# Reading a Protein Interface, One Mutation at a Time

The target is D-sedoheptulose 7-phosphate isomerase from Actinomycetota, an enzyme of bacterial heptose biosynthesis. The binder is a minibinder: two helices joined by a short loop. All the structures here are computer models, and whether a mutation helps or hurts is likewise a prediction from those models, not a laboratory measurement.

Target sequence: MHPHLSRLASALSAVDASTPTISVWGRKLAAVLSGGGRLLVCGNGGSAAEAQHLTAELVGRYRDDRRPYAAIPLHGDTSSLTAIANDYGAEEVYARQVRAHGRPGDVLLCLSTSGSSPNVLAAAFAARQCGVTTWALTGPAPNPLAGICDDALPVPARDTCTVQEVHLAVIHMLCESVEEVLR

Starting design: MRRRRRRRRRRRRYRKKELREMLEFFEKAYRKMKEEMEKNGDDDGNEQIKQYLQEFKKFIYRLKQKLKQ

The predicted pose of the binder on its target:
């Protein structure tokens, strides 16, 4: 087996105990979305790609046809990103959008393989100020993001690529859990 | 009238208040994380977690520098 696949298989086995967390998140997210709330998602690089993958599954669909639900990838408005970075600093690019869009009871999902990304940490802080629930997908614990969010799913893998591949699996499991409730 | 200077002072005070709140929040989080690492014996060679703790400390330092401006 290719070493990359072996690391991924091991990481997937290590997070299997976290499936109850994903089920809880799916039920809570389904309640938020069906009640008119929204999901905000943020991350950087490959984690930004995963953030928009998740929001596309909710605004579009995962498998079954159903009405769209409100989900916003915070990296998607590049005009806002550049303006905020220029005027308020790079660390504020997601946090300012959380303050603008977040309402009490909404959810912010934070993706950070290190758990120490400054713009994601600032977004989690802003979300707490707004009464927005915070969840994190991270790499190994302990990390700052897992320590400050309302809940977290740390992946115990050292390789950034492996962490992100597990995060994508978790995203699909989350979508599946949400659809099971929303039926 | 000098309303532009008063608006600039109010924005600066608001930004500094927010920076102080962020700094306090993250310094508390840093202390808690460091305590968890020491309790679990992570000092014994978990180099990746130590690296992430250093990156978090740098973020806190940048907040402190912004507050001085």
């Amino acid at each position: 087996m290719h070493p990359h696949l072996s690391r991924l298989a091991s990481a997937l086995s290590a997070v299997d105990a976290s499936t109850p967390t994903i089920s809880v998140w799916g039920r809570k997210l389904a309640a938020v979305l069906s009640g008119g709330g929204r999901l905000l998602v943020c991350g950087n690089g490959g984690s930004a790609a995963e953030a928009q993958h998740l929001t596309a599954e909710l605004v579009g669909r995962y498998r079954d046809d159903r009405r769209p639900y409100a989900a916003i990838p915070l990296h998607g408005d590049t005009s806002s990103l550049t303006a905020i970075a220029n005027d308020y600093g790079a660390e504020e690019v997601y946090a300012r959008q959380v303050r603008a869009h977040g309402r009490p009871g909404d959810v912010l999902l934070c993706l950070s393989t290190s758990g120490s990304s400054p713009n994601v940490l600032a977004a989690a802080f802003a979300a707490r100020q707004c009464g927005v629930t915070t969840w994190a997908l991270t790499g190994p614990a302990p990390n700052p993001l897992a320590g400050i969010c309302d809940d977290a799913l740390p992946v115990p893998a050292r390789d950034t690529c492996t962490v992100q591949e597990v995060h994508l699996a978790v995203i699909h499991m989350l979508c599946e859990s949400v659809e099971e409730v929303l039926r | 009238m000098r309303r532009r200077r008063r608006r600039r002072r109010r924005r600066r005070r608001y930004r500094k208040k927010e920076l102080r709140e962020m700094l306090e929040f993250f310094e508390k989080a840093y202390r808690k994380m460091k305590e968890e690492m020491e309790k679990n014996g992570d000092d014994d060679g978990n180099e990746q977690i130590k690296q992430y703790l250093q990156e978090f400390k740098k973020f806190i330092y940048r907040l402190k520098q912004k507050l001085k401006q």

In the starting design, both helices lie against the target. On helix 1, the binder's Met22, Phe25 and Phe26 cover a greasy patch that includes the target's Leu121, Phe125 and Ile148, while Met33 reaches the target's Pro142, Asn143 and Pro144. Nearby, binder Glu18 forms a salt bridge with target Arg99 but also sits close to Glu92, which carries the same charge. Binder Glu21 hydrogen-bonds to target Gln129.

On helix 2, the binder's Phe56 and Phe59 cover Leu121 and its neighbors, and Ile49 meets Pro142. Tyr52 lies against Ser114, Glu55 hydrogen-bonds to Ser116, and Gln48 engages Arg158. Near the end of the helix, Arg62 and Lys66 both form salt bridges with target Glu91.

Each design below changes the running best, which at first is the starting design.

## 1. A29I

Problem: Ala29 is a small residue on helix 1. What happens if it becomes the larger, greasier isoleucine?

Solution: The design ranks about level with the running best, which stays as it is. Ala29 only grazes target Ile148, whereas Ile29 rests against Pro144 and Gly147. The added nonpolar contact brings no predicted gain, and the contacts don't show why.

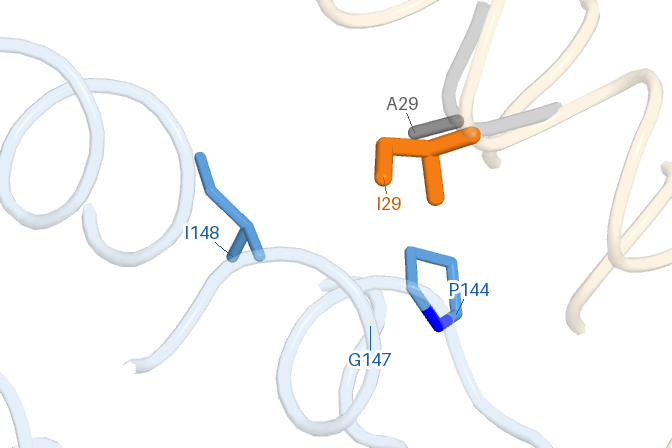
Close-up of A29I, with the old side chain in gray, the new one in orange and target residues Pro144, Gly147 and Ile148 in blue. In every panel, a dashed line is a polar contact in that particular model; only those that persist from model to model count as bonds in the text.

## 2. E55I

Problem: Glu55 sits mid-helix 2. Can a nonpolar isoleucine replace this charged residue?

Solution: Predicted binding is essentially unchanged, so the mutation is not carried forward. Glu55's hydrogen bond to target Ser116 disappears, and Ile55 lies against Ser116 and Pro118 instead. The backbone of binder Tyr52 also picks up a hydrogen bond to Ser116, which may offset the loss.

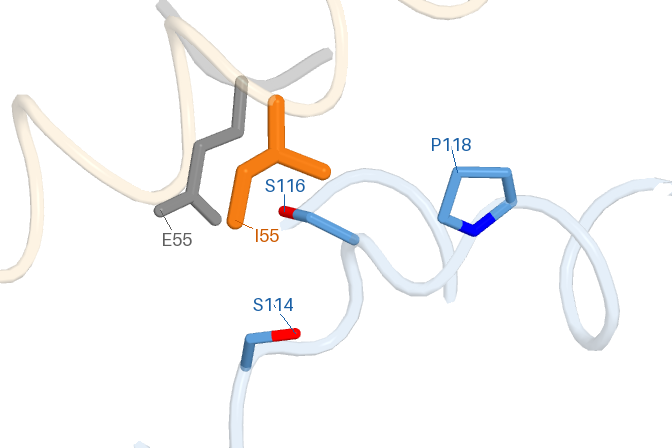
Close-up of E55I beside target residues Ser114, Ser116 and Pro118.

## 3. Y52N

Problem: Tyr52, on helix 2, is large and aromatic. How does the smaller, fully polar asparagine compare?

Solution: Y52N is predicted to boost binding, and it becomes the new running best. Tyr52 lies against target Ser114. Asn52 keeps that contact and adds a hydrogen bond from its side chain to Ser114's backbone. This polar match probably helps, even though binder Gln48 loses its contacts with Arg158.

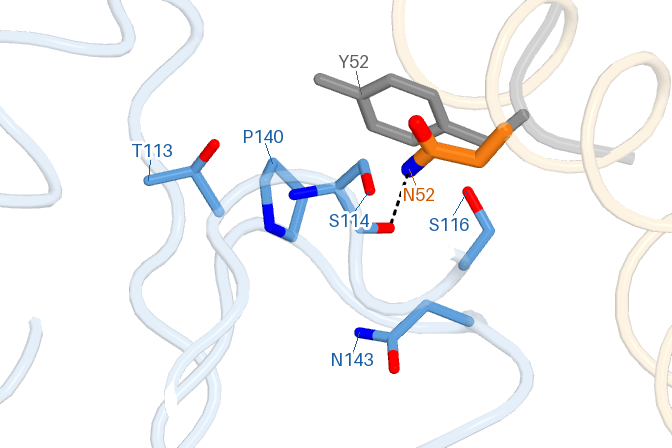
Close-up of Y52N, with target residues Thr113, Ser114, Ser116, Pro140 and Asn143.

## 4. D44E

Problem: Asp44 is in the loop between the helices. Does lengthening it to glutamate, with the charge unchanged, matter?

Solution: No real difference is expected, and the running best stands. Neither Asp44 nor Glu44 makes a lasting contact with the target, and the charge is the same, so a flat result is unsurprising.

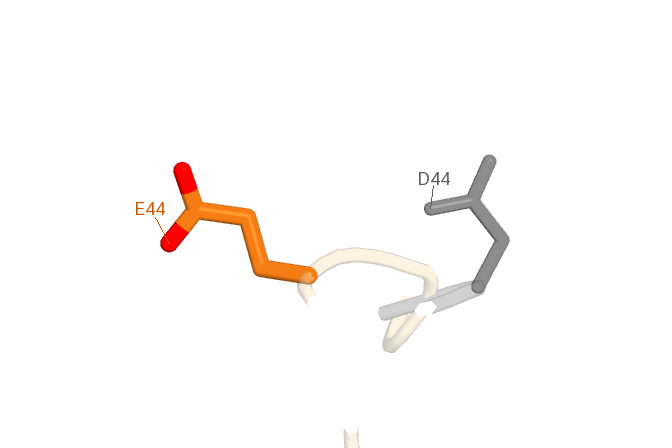
Close-up of D44E, the old binder laid onto the new pose, with no target residue close enough to be drawn.

## 5. A29I, on the new running best

Problem: The running best now carries Asn52. Does A29I on helix 1 behave differently in this setting?

Solution: It again ranks about the same, and the running best is kept. As before, alanine's slight touch on target Ile148 gives way to isoleucine's contact with Pro144 and Gly147. Extra greasy surface here seems to be tolerated rather than rewarded.

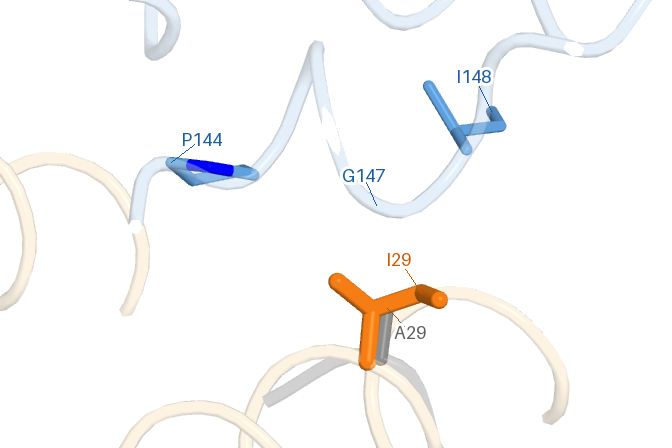
Close-up of A29I in the Asn52 background, with target residues Pro144, Gly147 and Ile148.

## 6. E55K

Problem: What if Glu55, on helix 2, swaps its negative charge for lysine's positive one?

Solution: The modelled interaction is neither clearly stronger nor weaker, so the running best is unchanged. Glu55's hydrogen bond to target Ser116 is lost, though Lys55 still lies against that serine. The backbone of binder Asn52 gains a hydrogen bond to Ser116, a possible compensation like the one seen with E55I.

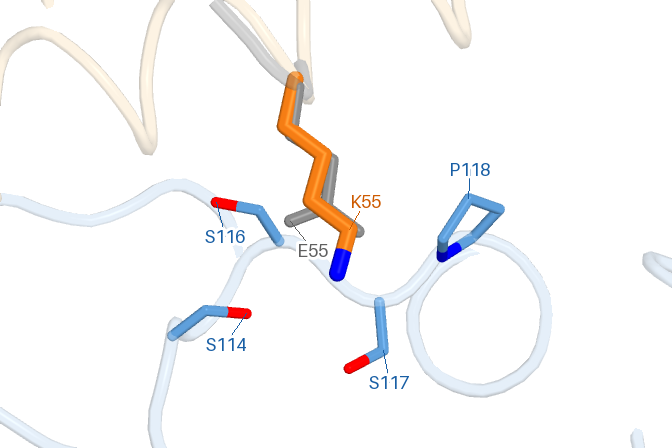
Close-up of E55K, with target residues Ser114, Ser116, Ser117 and Pro118.

## 7. A29F + M37L

Problem: Two helix 1 residues change together: Ala29 to bulky phenylalanine, and Met37, near the helix end, to leucine. What is the joint effect?

Solution: The pair is expected to hurt binding, and it is set aside. Phe29 gains contact with target Gly147 and Ile148, while position 37 loses its slight touch on Pro142. The new aromatic contact evidently doesn't rescue the design, but the pair cannot show which mutation is responsible.

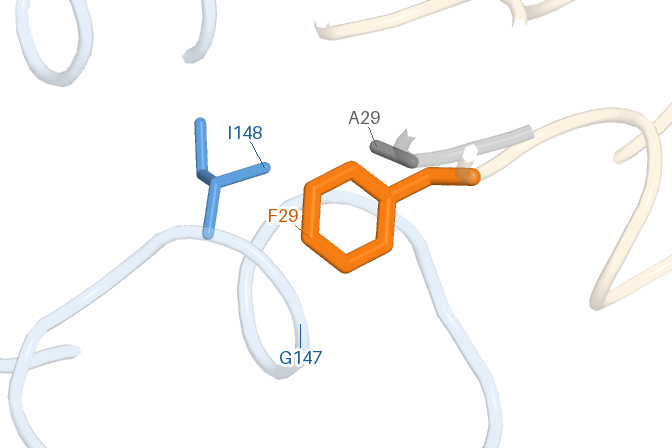
Close-up of A29F, with target residues Gly147 and Ile148.

## 8. F25M

Problem: Phe25 is on the face of helix 1 that meets the target. Can flexible, unbranched methionine take the place of its aromatic ring?

Solution: This design ranks higher and becomes the running best. Phe25 and Met25 touch the same target residues: Phe125, Arg128 and Ile148. The contact list therefore doesn't explain the gain. Methionine's flexibility may let it fit this mixed surface better, but that is only a guess.

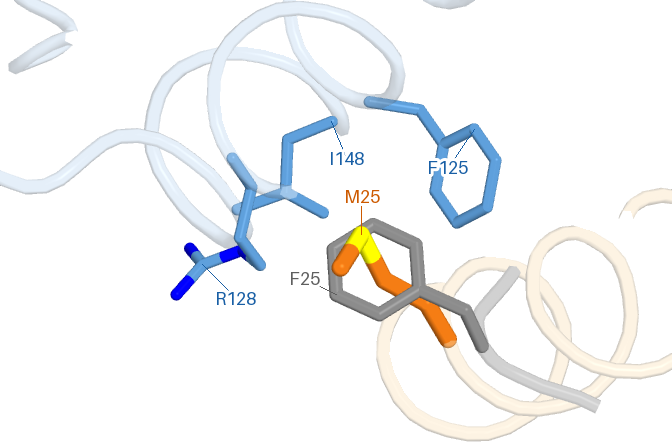
Close-up of F25M, with target residues Phe125, Arg128 and Ile148.

## 9. E18H + F59L

Problem: Glu18 on helix 1 becomes histidine, and Phe59 on helix 2 becomes leucine. How does the running best respond?

Solution: Predicted binding drops sharply, and neither mutation is kept. His18 gains a hydrogen bond to target Gln129. Phe59, however, touches Glu91, Pro118 and Leu121, while Leu59 keeps only Pro118. Binder Glu55 also loses its hydrogen bond to Ser116. The smaller side chain at 59 may contribute, but this pair alone can't divide the blame.

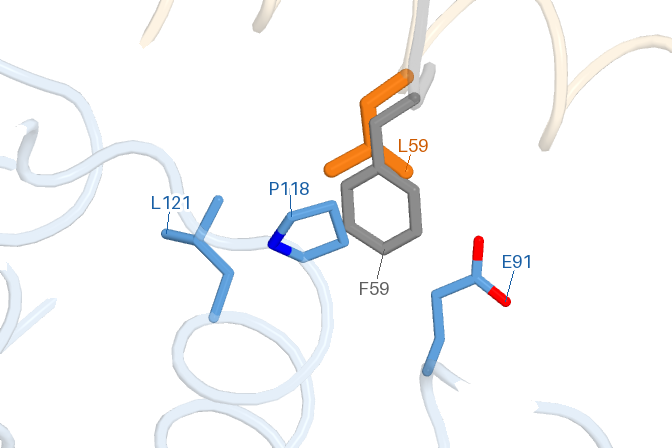
Close-up of F59L from the paired design, with target residues Glu91, Pro118 and Leu121.

## 10. E55Y + F59L

Problem: Here F59L comes with a different partner on helix 2, E55Y. What does this combination do?

Solution: It ranks far lower, so the running best remains. Tyr55 rests against target Ser116 but loses glutamate's hydrogen bond, and Leu59 makes only slight contacts. Binder Phe26 loses Leu121, and Asn52 trades its hydrogen bond to Ser114's backbone for one to Pro142's. The weaker greasy contact is a plausible cause, though the two mutations remain entangled.

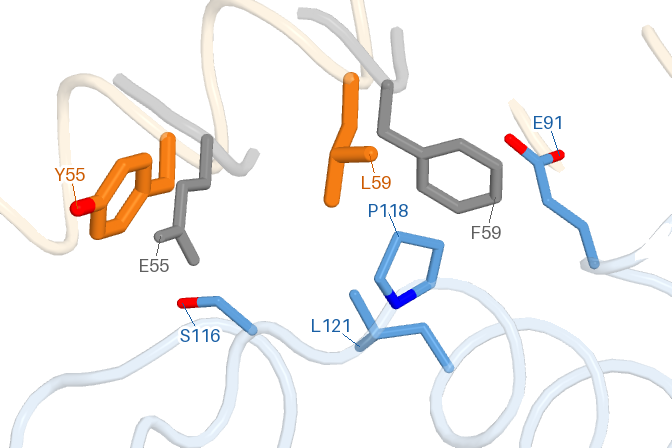
Close-up of E55Y + F59L, with target residues Glu91, Ser116, Pro118 and Leu121.

## 11. F59I

Problem: What does Phe59 on helix 2 do when it alone changes, this time to branched isoleucine?

Solution: F59I is predicted to diminish binding severely, and it is rejected. The whole binder settles differently on the target. Ile59 touches Leu121 and Pro144 but no longer Glu91 or Pro118, and binder Met33 loses Asn143 and Pro144. Isoleucine is smaller than phenylalanine and lacks its ring, so it probably cannot fill the same space.

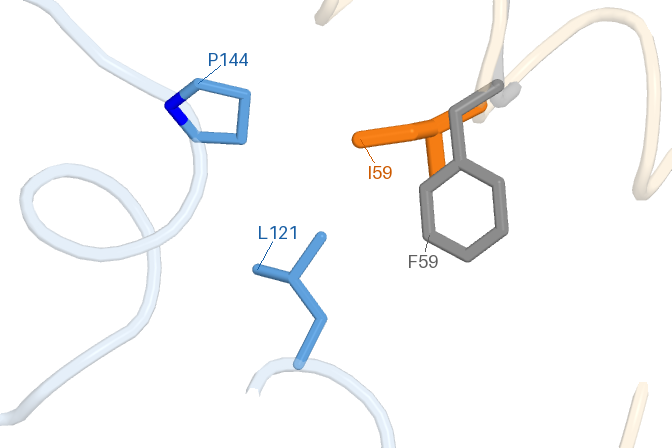
Close-up of F59I, the old binder laid onto the new pose, with target residues Leu121 and Pro144.

## 12. F59L

Problem: And if leucine replaces Phe59 with no partner mutation?

Solution: The modelled interaction gets weaker, so Phe59 stays. Leu59 keeps contact with target Pro118 but loses Glu91 and Leu121, in line with a smaller side chain covering less surface. This design isolates F59L: it carries a predicted cost of its own, although the drop is milder than in either pair containing it.

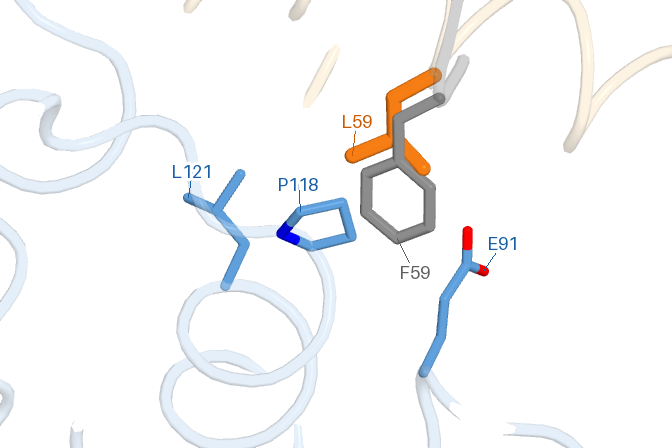
Close-up of F59L alone, with target residues Glu91, Pro118 and Leu121.

## 13. N52L

Problem: Asn52 is now part of the running best. Would a greasy leucine serve as well at this place on helix 2?

Solution: Leucine here is expected to hurt, and the design is dropped. Leu52 touches target Ser114 and Asn143 but cannot form a side-chain hydrogen bond, so the link to Ser114's backbone goes. Binder Glu55 also loses its bond to Ser116. A nonpolar side chain appears poorly suited to this polar spot.

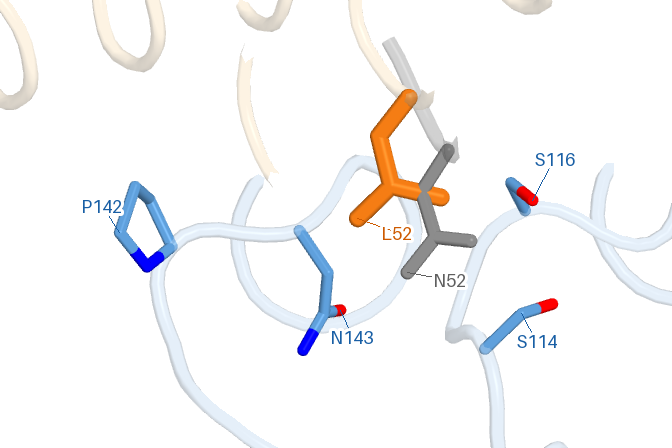
Close-up of N52L, with target residues Ser114, Ser116, Pro142 and Asn143.

## 14. R62E

Problem: Arg62 lies toward the end of helix 2. What follows from reversing its charge?

Solution: Surprisingly little: the design ranks about the same and is not carried forward. Arg62's salt bridge with target Glu91 is gone, and Glu62 makes no lasting contact. But binder Arg15, on helix 1, now forms salt bridges with both Glu91 and Glu92, which may make up for the loss.

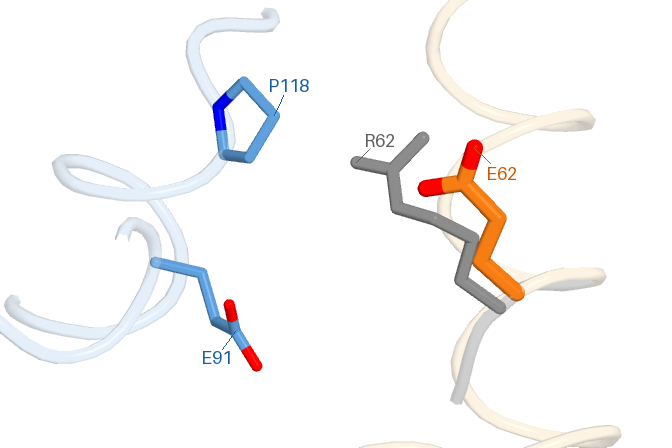
Close-up of R62E, with target residues Glu91 and Pro118.

## 15. E55D + F56I

Problem: Two neighbors on helix 2 change: Glu55 shortens to aspartate, and Phe56 becomes isoleucine. Does the interface hold?

Solution: Binding is predicted to weaken, and the running best stays put. Asp55 keeps the hydrogen bond to target Ser116. Ile56 still meets Pro144 but loses Leu121, while binder Phe59 loses Glu91 and Asn52 shifts from Ser114 to Pro142 and Asn143. Lost aromatic bulk at 56 is a likely factor, but it isn't tested alone.

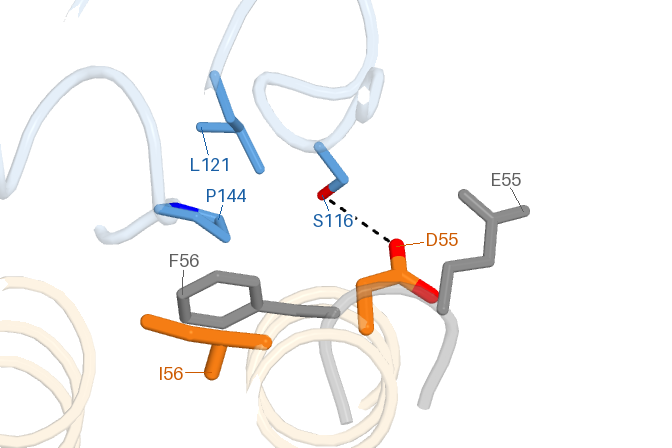
Close-up of E55D + F56I, with target residues Ser116, Leu121 and Pro144.

## 16. M37I + G45F

Problem: Met37 is near the end of helix 1, and Gly45 is in the loop. What do isoleucine and phenylalanine do there together?

Solution: The pair is predicted to boost binding, and both mutations enter the running best. Position 37 merely skims target Pro142 before and after. Gly45 has only a slight touch on Arg158, whereas Phe45 lies against Pro140, Pro156, Ala157 and Arg158. Binder Gln48 also gains Pro140 and Arg158. The new aromatic surface is the likelier source of the gain, but neither mutation is tested alone.

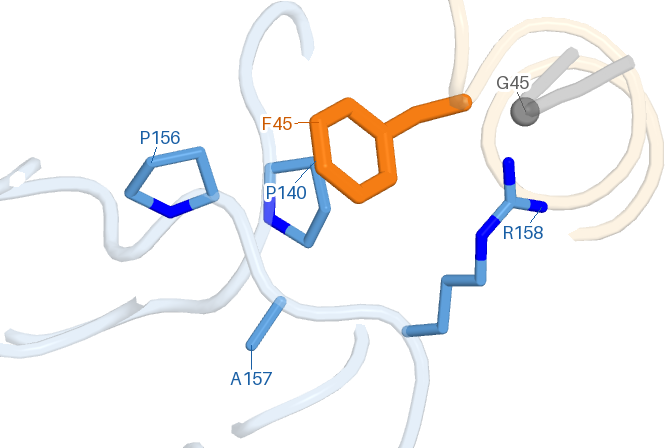
Close-up of G45F, with target residues Pro140, Pro156, Ala157 and Arg158.

## 17. R62I

Problem: What if Arg62, on helix 2, loses its charge altogether and becomes isoleucine?

Solution: The ranking hardly moves, so Arg62 is retained. In this running best, Arg62 only brushes target Pro118, and Ile62 has no lasting contact at all. With so little to lose, a neutral result makes sense.

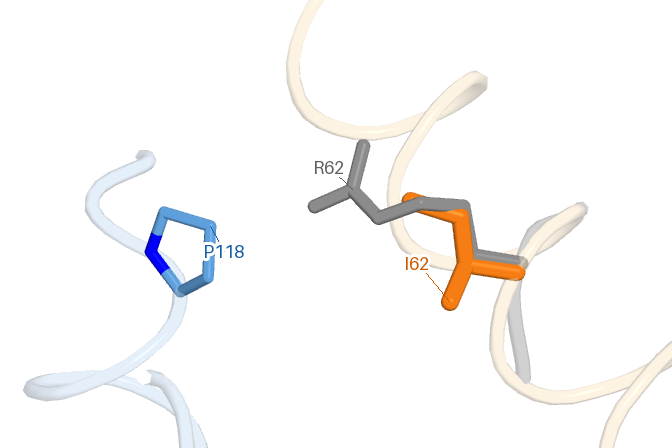
Close-up of R62I, with target residue Pro118.

## 18. M22V + N52Y

Problem: Met22, on the target-facing side of helix 1, becomes the shorter valine, while Asn52 on helix 2 returns to tyrosine. How does the running best fare?

Solution: It fares much worse in the predictions, and both mutations are discarded. Val22 keeps target Phe125 and gains Arg128 but loses Ala122. Tyr52 touches Ser114 and Ser116 without asparagine's hydrogen bond. Around them, binder Glu18 loses its salt bridge with Arg99, and Glu21 its hydrogen bond to Gln129. The shares of the two mutations can't be separated.

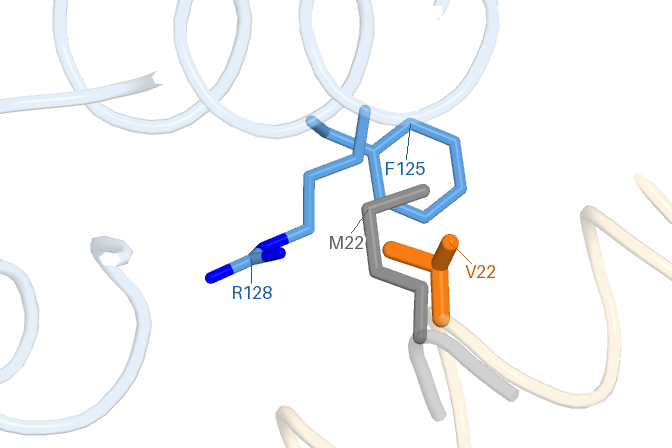
Close-up of M22V, the old binder laid onto the new pose, with target residues Phe125 and Arg128.

## The overall best

The overall best is the running best from design 16: the starting design plus Y52N + F25M + M37I + G45F. It is predicted to bind far better than the starting design, and its modelled interface is a confident one.

Final design: MRRRRRRRRRRRRYRKKELREMLEMFEKAYRKMKEEIEKNGDDDFNEQIKQNLQEFKKFIYRLKQKLKQ

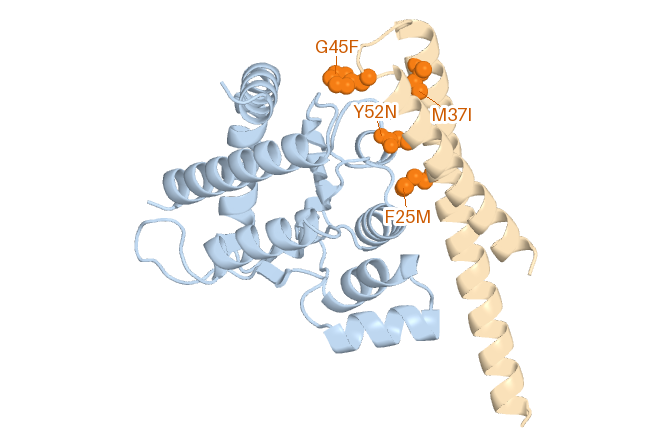
The whole final complex, with the target in pale blue, the binder in pale orange and the side chains that differ from the start as orange spheres.

## What this target wants from a binder

The predictions favor a greasy core with polar contacts around it. Phe59 has the clearest support: leucine and isoleucine each cost binding when tried alone, so this position wants a full aromatic side chain against Glu91, Pro118 and Leu121. Phe56 probably wants the same beside Leu121 and Pro144, though its only replacement came with another mutation.

On helix 1, position 25 favors methionine over phenylalanine, for reasons the contacts don't reveal. Met22 is best kept, with the caution that valine was tried only in a pair. Phe26, Met33 and Ile49 also line the modelled interface, but no design varies them.

Position 52 wants a small polar side chain that can hydrogen-bond to the backbone of Ser114. Asparagine outranks tyrosine, and leucine is a step down. In the loop, an aromatic residue at 45 looks promising against Pro140, Pro156 and Ala157, although its gain is shared with M37I.

Charges work best where they meet a partner: Glu18 with Arg99, and Lys66 with Glu91. Not every polar contact is essential, however. Position 55 accepts isoleucine or lysine, and position 62 accepts glutamate or isoleucine, with little predicted change.

Avoid trimming the aromatic side chain at 59, and avoid a purely greasy one at 52. Don't expect added bulk to pay by itself, either: isoleucine at 29 gains contacts in two backgrounds without a predicted benefit.